# Design review: a nanobody against a C4-type zinc ribbon domain-containing protein

The starting design is a nanobody that sits across a mostly helical surface of a C4-type zinc ribbon domain-containing protein from an Acidobacteriota bacterium. Every structure and outcome here is a computational prediction, and none comes from an experiment.

Target sequence: MNTQLEKILMLQDLDLMIHDMGDNDIADQEKKLGFAMNQLDALQTAREDLATEIDGELIQRYDKLSGRYKRVVVPVKNNVCLACFLKQPTQYSTGQMETVRTCESCSRILYLL

Starting nanobody: QVQLVESGGGLVQAGDSLRLSCAASGRTFGLFSMAWFRQAPGKEREFVAAIMLIIDNTYYADSVRGRFTISKDNAKNTVNLRMNSLKSEDTAIYYCAAMPARRLIRGQNLYNALYWGQGTQVTVSS

Numbering is sequential along each chain and follows no antibody scheme. In CDR1, Leu31 and Phe32 rest on target Met10, and Thr28 hydrogen-bonds to target Glu6. In CDR2, Ile54 and Ile55 meet target Leu43 and Gln39, respectively. CDR3 crosses target Asp13 and Met17, with Arg102 forming a salt bridge to target Asp20 and Tyr115 a hydrogen bond to target Glu6.

Each variant is made from, and compared with, the best design so far, called the baseline. All mutations are in the binder.

## 1. Ala101Leu/Arg103Leu

In CDR3, Ala101 lies against target Met17 and hydrogen-bonds through its backbone to target Asp13, while Arg103 grazes target Tyr111. The variant underperforms in silico and is dropped. It has no reliable pose, so contacts cannot show which leucine is responsible.

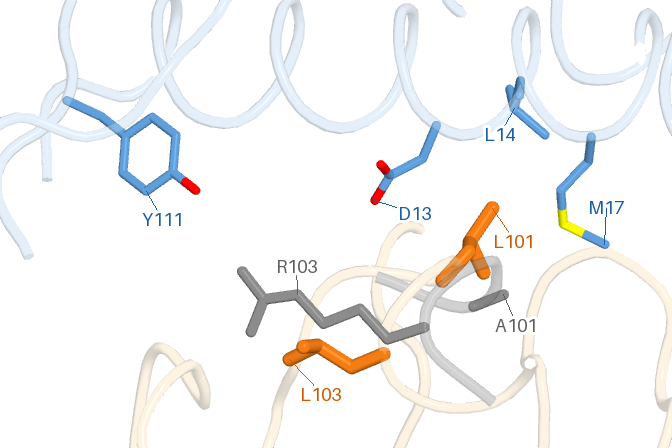
Ala101Leu/Arg103Leu, with old side chains in gray, new ones in orange, and target Asp13, Leu14, Met17 and Tyr111 in blue. In every panel, a dashed line is a polar contact in that particular model; a bond that most other predictions lack is treated as absent in the text.

## 2. Ser33Thr/Ile54Val/Gly107Leu

Ile54 rests on target Leu43, whereas Ser33 in CDR1 and Gly107 in CDR3 have no consistent partner on the target. The predicted loss is large, and the starting design stays. The binder's placement becomes uncertain. Replacing a glycine could restrict the loop's shape, but the mutations cannot be separated here.

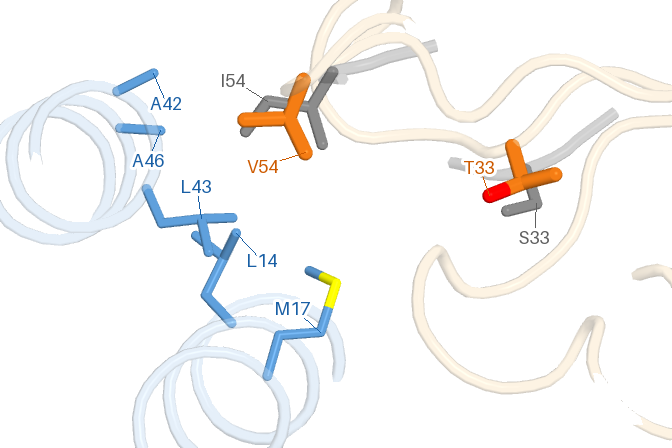
Ile54Val and Ser33Thr with target Leu14, Met17, Ala42, Leu43 and Ala46.

## 3. Met52Val/Ile105Val/Arg106Lys

Met52 in CDR2 brushes target Met17. In CDR3, Ile105 packs against that same methionine, and Arg106 skims target Asp20 and Ile26. Predicted affinity is essentially unchanged, and the variant is not kept. Lys106 gains a salt bridge to target Asp20 and CDR2 adds contacts, while Val105 hardly reaches the methionine, so gains and losses may cancel.

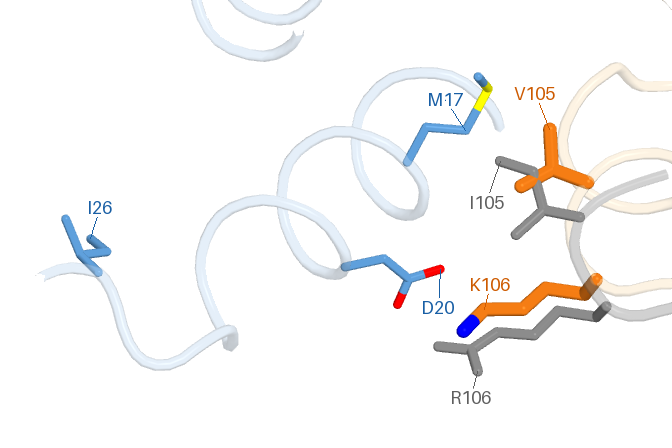
Arg106Lys and Ile105Val with target Met17, Asp20 and Ile26.

## 4. Ile54Val/Pro100Arg/Arg103Leu

Ile54 contacts target Leu43, Pro100 in CDR3 sits on target Met10 and Asp13, and Arg103 only brushes target Tyr111. This variant ranks higher and becomes the baseline.

Arg100 forms a salt bridge with target Asp13, hydrogen-bonds to target Tyr111 and lies along target Leu9. Val54 touches target Ala42 and Leu43, while Leu103 has no regular partner. Elsewhere, Met52 and Ile55 settle onto target Met17, Gln1 bonds to target Thr3, and CDR1 loses some contacts with target Glu6 and Met10. Pairing an arginine with the aspartate is a plausible source of the gain, though the three mutations share the result.

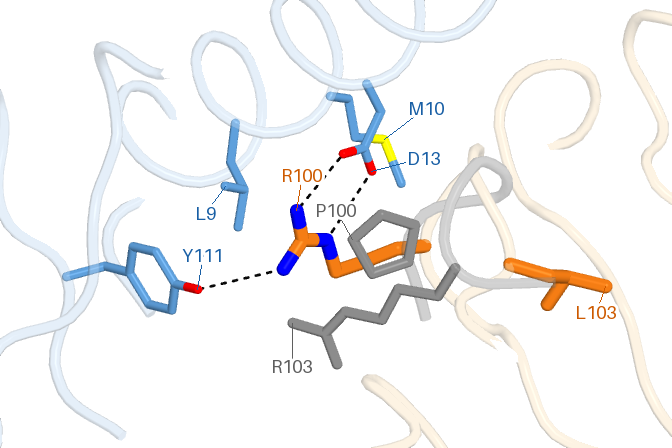
Pro100Arg and Arg103Leu with target Leu9, Met10, Asp13 and Tyr111.

## 5. Phe32Tyr

The ring of Phe32 in CDR1 leans on target Met10. The calculation favors the mutation, and it is carried forward. Tyr32 keeps that packing and adds a hydrogen bond to target Glu6. The residues differ only by a hydroxyl, so its pairing with the carboxylate is the likely reason.

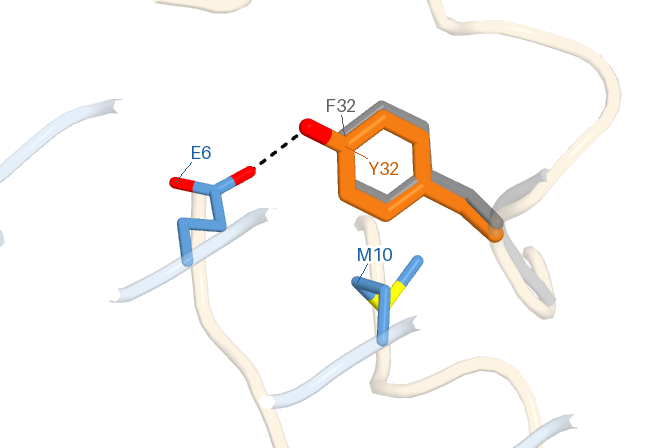
Phe32Tyr beside target Glu6 and Met10.

## 6. Leu31Phe/Arg100Asn

Leu31 touches target Leu50, and Arg100 engages target Leu9, Asp13 and Tyr111. Predicted affinity is far lower, and no dependable pose emerges. Short, neutral asparagine cannot replace the salt bridge, which may account for the loss, although the larger ring at position 31 could contribute.

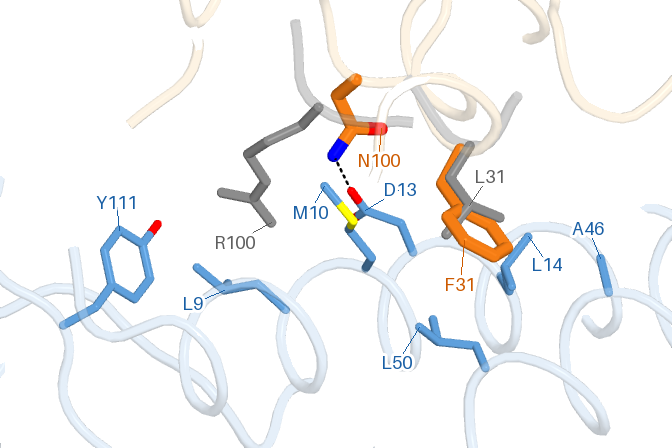
Arg100Asn and Leu31Phe with target residues including Leu9, Asp13, Leu50 and Tyr111.

## 7. Arg27Gly/Ala101Gly/Tyr115Phe

In this baseline, Arg27 of CDR1 forms a salt bridge with target Glu53, Ala101 contacts target Met10 and Asp13, and Tyr115 hydrogen-bonds to target Glu6. The variant ranks far lower and cannot be placed with confidence. It removes a charge, a methyl and a hydroxyl at once, and the glycines may loosen their loops. Any of these could matter.

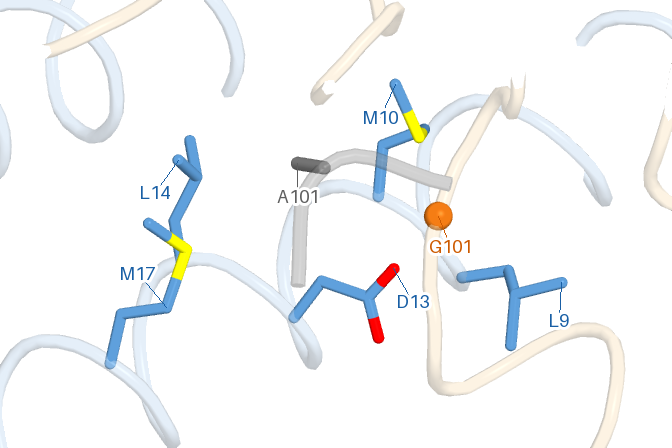
Ala101Gly, laid onto the baseline pose, with target Leu9, Met10, Asp13, Leu14 and Met17.

## 8. Tyr32Thr/Ile55Leu/Arg100Pro

Tyr32 contacts target Glu6 and Met10, and Arg100 pairs with target Asp13. Ile55 nestles among target Met17, Gln39 and Leu43, with a backbone hydrogen bond to the glutamine. The calculation strongly disfavors the combination and leaves its pose unresolved. Giving up both the tyrosine and the arginine probably costs their polar contacts, and the effect of Leu55 alone is unknown.

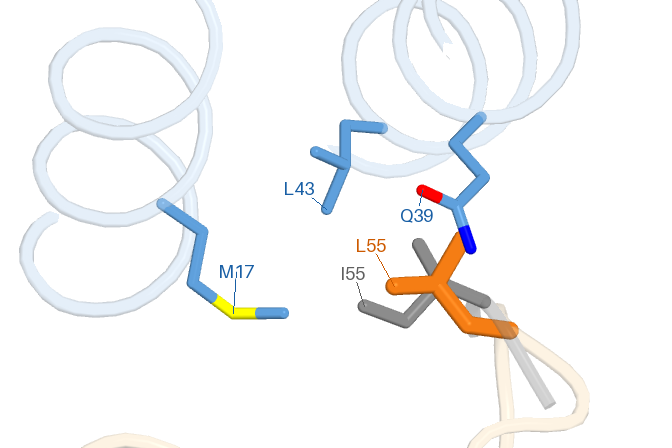
Ile55Leu, superimposed on the baseline pose, with target Met17, Gln39 and Leu43.

## 9. Arg100Lys

Arg100 links target Asp13 and Tyr111 while lying along target Leu9. Lysine brings a large predicted loss, with no trustworthy pose. Positive charge alone therefore seems insufficient. Arginine's longer reach and flat guanidinium group, which donates hydrogen bonds in several directions, may let it serve both polar partners.

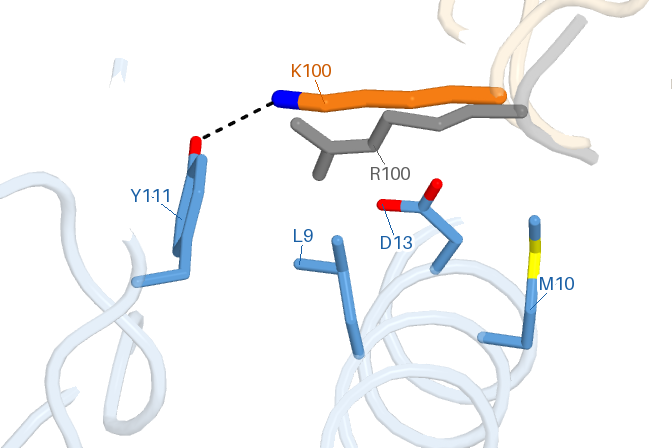
Arg100Lys among target Leu9, Met10, Asp13 and Tyr111.

## 10. Ala101Leu

Ala101 sits against target Met10, its backbone bonded to target Asp13. The variant ranks lower. Leu101 packs against target Asp13, Leu14 and Met17, but the backbone hydrogen bond is gone and Ile55 loses target Met17. The added bulk appears to displace useful interactions.

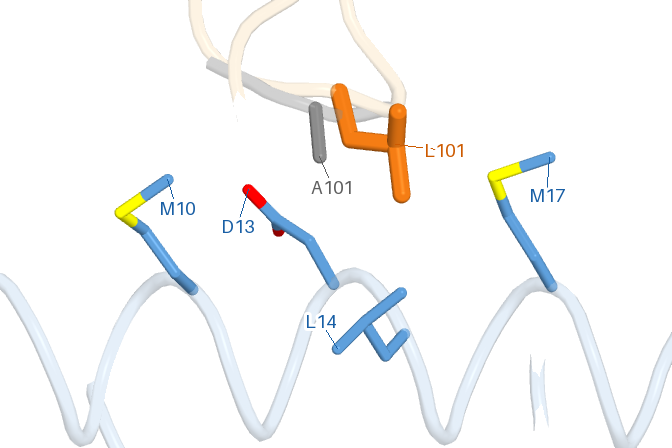
Ala101Leu with target Met10, Asp13, Leu14 and Met17.

## 11. Val54Arg

Val54 in CDR2 fits against target Ala42, Leu43 and Ala46. With arginine here, predicted affinity is much lower, and no clear binding mode is found. A long, charged side chain probably suits this close, nonpolar patch poorly.

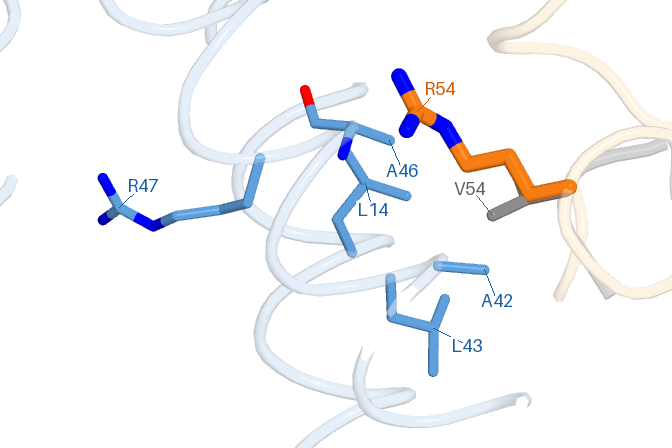
Val54Arg, laid onto the baseline pose, with target Leu14, Ala42, Leu43, Ala46 and Arg47.

## 12. Thr28His

Thr28 in CDR1 makes only glancing contact with target Glu53. The variant ranks level with the baseline and is not adopted. His28 packs against that glutamate and hydrogen-bonds to it, but the bond may do little more than replace interactions with water.

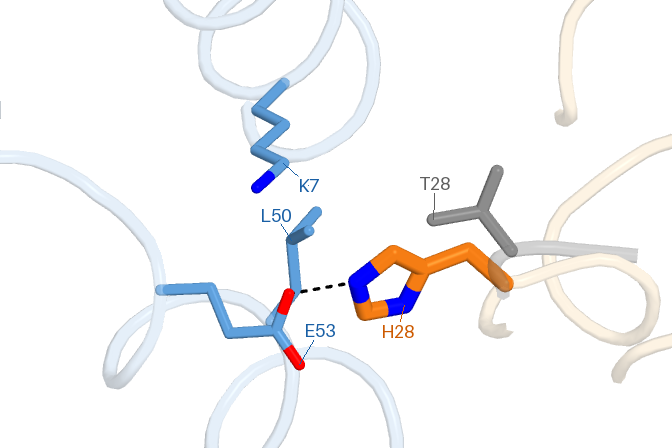
Thr28His with target Lys7, Leu50 and Glu53.

## 13. Arg102Ser

Arg102 stretches over target Asp13, Leu16 and Met17 to form a salt bridge with target Asp20, though it lies near the like charge of target Arg71. The serine variant underperforms by a wide margin in silico and lacks a convincing pose. The arginine's packing and ion pair apparently outweigh any repulsion.

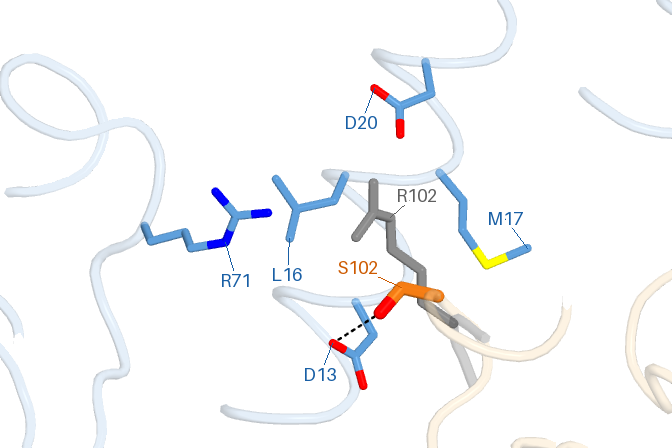
Arg102Ser with target Asp13, Leu16, Met17, Asp20 and Arg71.

## 14. Leu31Tyr/Tyr32Phe/Ile55Ser

Leu31 meets target Leu50, Tyr32 contacts target Glu6 and Met10, and Ile55 spans target Met17, Gln39 and Leu43. The result is a large predicted loss.

The binder shifts. Tyr31 reaches target Met10, Ala46 and Leu50, but Phe32 lacks the hydrogen bond and Ser55 keeps only target Gln39. Val54 leaves target Ala42 and Leu43 for target Leu14. Lost CDR2 packing and the missing hydroxyl are plausible causes, though neither is isolated here.

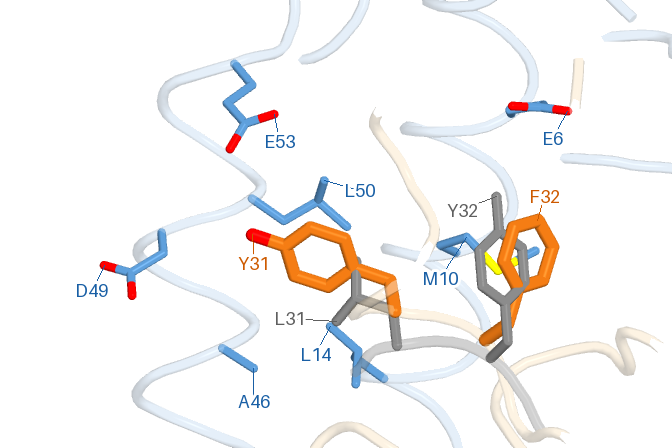
Leu31Tyr and Tyr32Phe with target residues including Glu6, Met10, Ala46 and Leu50.

## 15. Ala101Trp

Ala101 lies close to target Met10 and bonds through its backbone to target Asp13. Tryptophan is heavily disfavored by the calculation, which yields no credible pose. Together with the milder loss for leucine, this suggests a space too tight for large side chains.

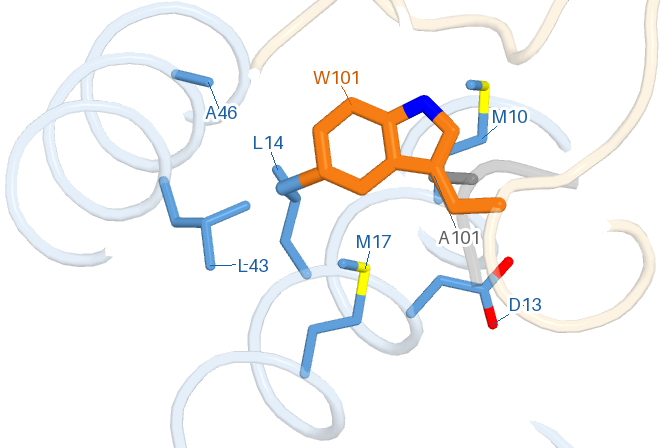
Ala101Trp with target Met10, Asp13, Leu14, Met17, Leu43 and Ala46.

## 16. Asn57Val/Ala101Gly/Tyr115Arg

Asn57 in CDR2 hydrogen-bonds to target Gln39, Ala101 contacts target Met10 and Asp13, and Tyr115 bonds to target Glu6. The variant falls far below the baseline in rank, and its placement is uncertain. Valine cannot make asparagine's side-chain bond and glycine may make CDR3 too mobile, but no single cause can be assigned.

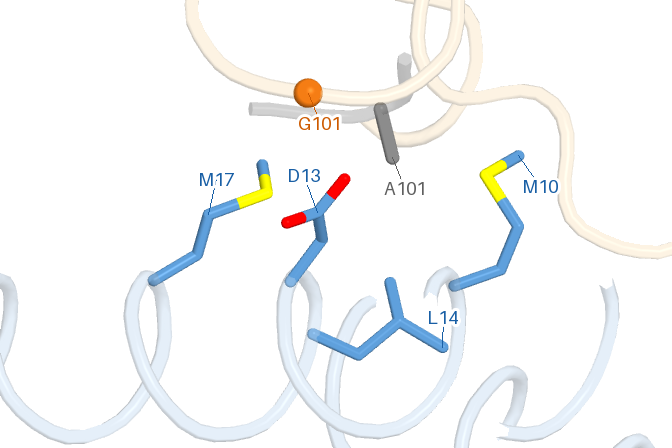
Ala101Gly, overlaid on the baseline pose, with target Met10, Asp13, Leu14 and Met17.

## 17. Val54Met

Val54 covers the patch formed by target Ala42, Leu43 and Ala46. Predicted affinity is far lower with methionine. Met54 touches target Leu14 instead, Ile55 loses its packing against target Met17 and Gln39, and Asn57 loses its hydrogen bond. Being hydrophobic seems insufficient here, and a compact, branched shape may be what keeps CDR2 seated.

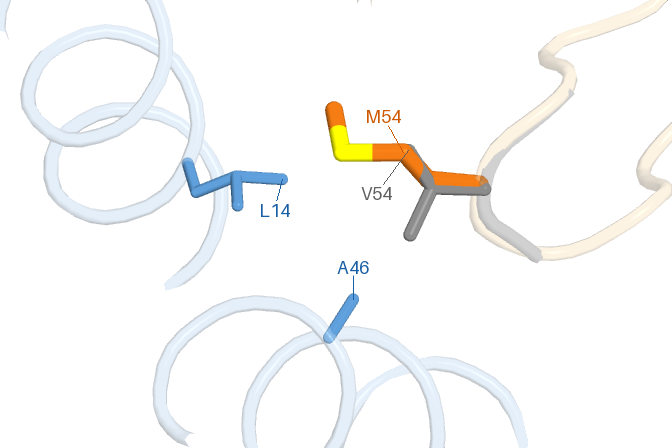
Val54Met with target Leu14 and Ala46, the previous binder laid onto the new pose.

## 18. Thr28His/Leu104Asp

Thr28 scarcely reaches target Glu53, and Leu104 in CDR3 has no lasting contact with the target. The pair outperforms the baseline in silico and replaces it.

His28 again bonds to target Glu53, and Leu31 gains target Ala46, while Asp104 finds no steady partner. Because Thr28His alone leaves the same baseline's rank about unchanged, the gain seems to need Asp104, alone or with the histidine. Direct contacts do not explain its role, though an effect on loop shape or overall charge is possible.

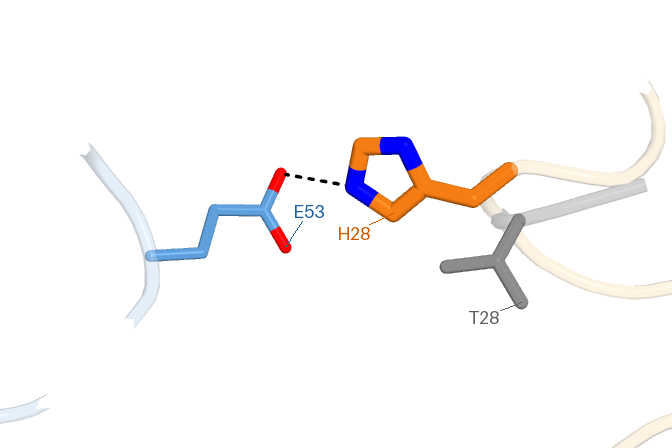
Thr28His beside target Glu53.

## 19. Arg100Tyr

Arg100 holds its salt bridge to target Asp13 and its contacts with target Leu9 and Tyr111. The variant ranks far lower and is discarded. The pose moves, with Tyr100 bonding to target Glu6 and packing against target Leu9 and Met10, while Ala101 slips off that methionine. The new contacts apparently cannot make up for the lost anchor at the aspartate.

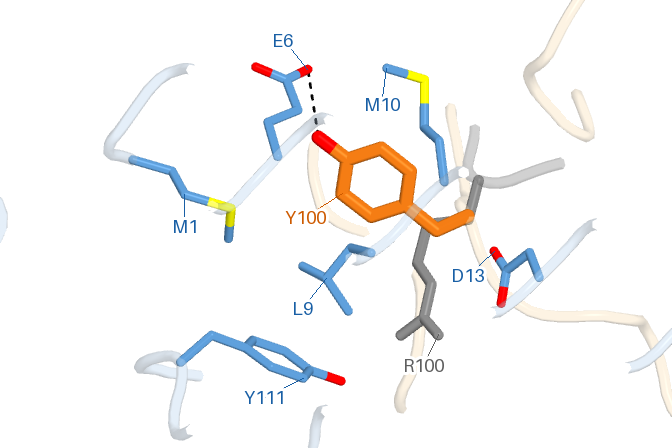
Arg100Tyr with target Met1, Glu6, Leu9, Met10, Asp13 and Tyr111.

## The final design

The best design is variant 18, which carries Thr28His/Phe32Tyr/Ile54Val/Pro100Arg/Arg103Leu/Leu104Asp relative to the start. It ranks far higher than the starting nanobody, and its interface is predicted with moderate confidence.

Final sequence: QVQLVESGGGLVQAGDSLRLSCAASGRHFGLYSMAWFRQAPGKEREFVAAIMLVIDNTYYADSVRGRFTISKDNAKNTVNLRMNSLKSEDTAIYYCAAMRARLDIRGQNLYNALYWGQGTQVTVSS

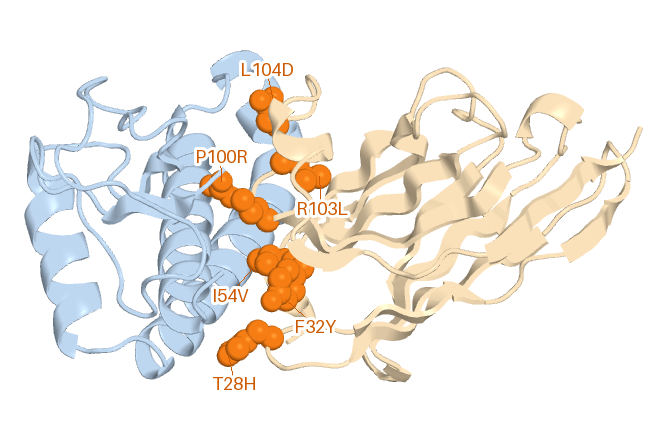
The final complex, with the target in pale blue, the binder in pale orange, and side chains that differ from the start as orange spheres.

## What this target wants from a binder

The predictions favor a binder that pairs with the target's acidic side chains while covering the nonpolar surface between them. CDR3 carries the center, with Arg100 on target Asp13 and Tyr111 and Arg102 on target Asp20. Every single replacement tried at either arginine gives a large predicted loss, even lysine at position 100. Between them, alanine is favored at position 101 over bulkier residues. Glycine there appears only in losing combinations, so its own effect is unknown.

In CDR2, the calculation favors compact Val54 against target Ala42 and Leu43, and disfavors long side chains there, whether charged or nonpolar. Hydrophobic Ile55 and polar Asn57 both engage target Gln39 and look worth keeping, although neither is tested alone.

Around target Glu6, tyrosine is favored over phenylalanine at binder position 32, and Tyr115 supplies a similar hydrogen bond. Leu31 covers target Ala46 and Leu50. His28 with Asp104 is favored as a pair, though the histidine alone makes little difference. Above all, the predictions disfavor extra bulk that adds contacts at the expense of the bonds to target Asp13 or the seating of CDR2.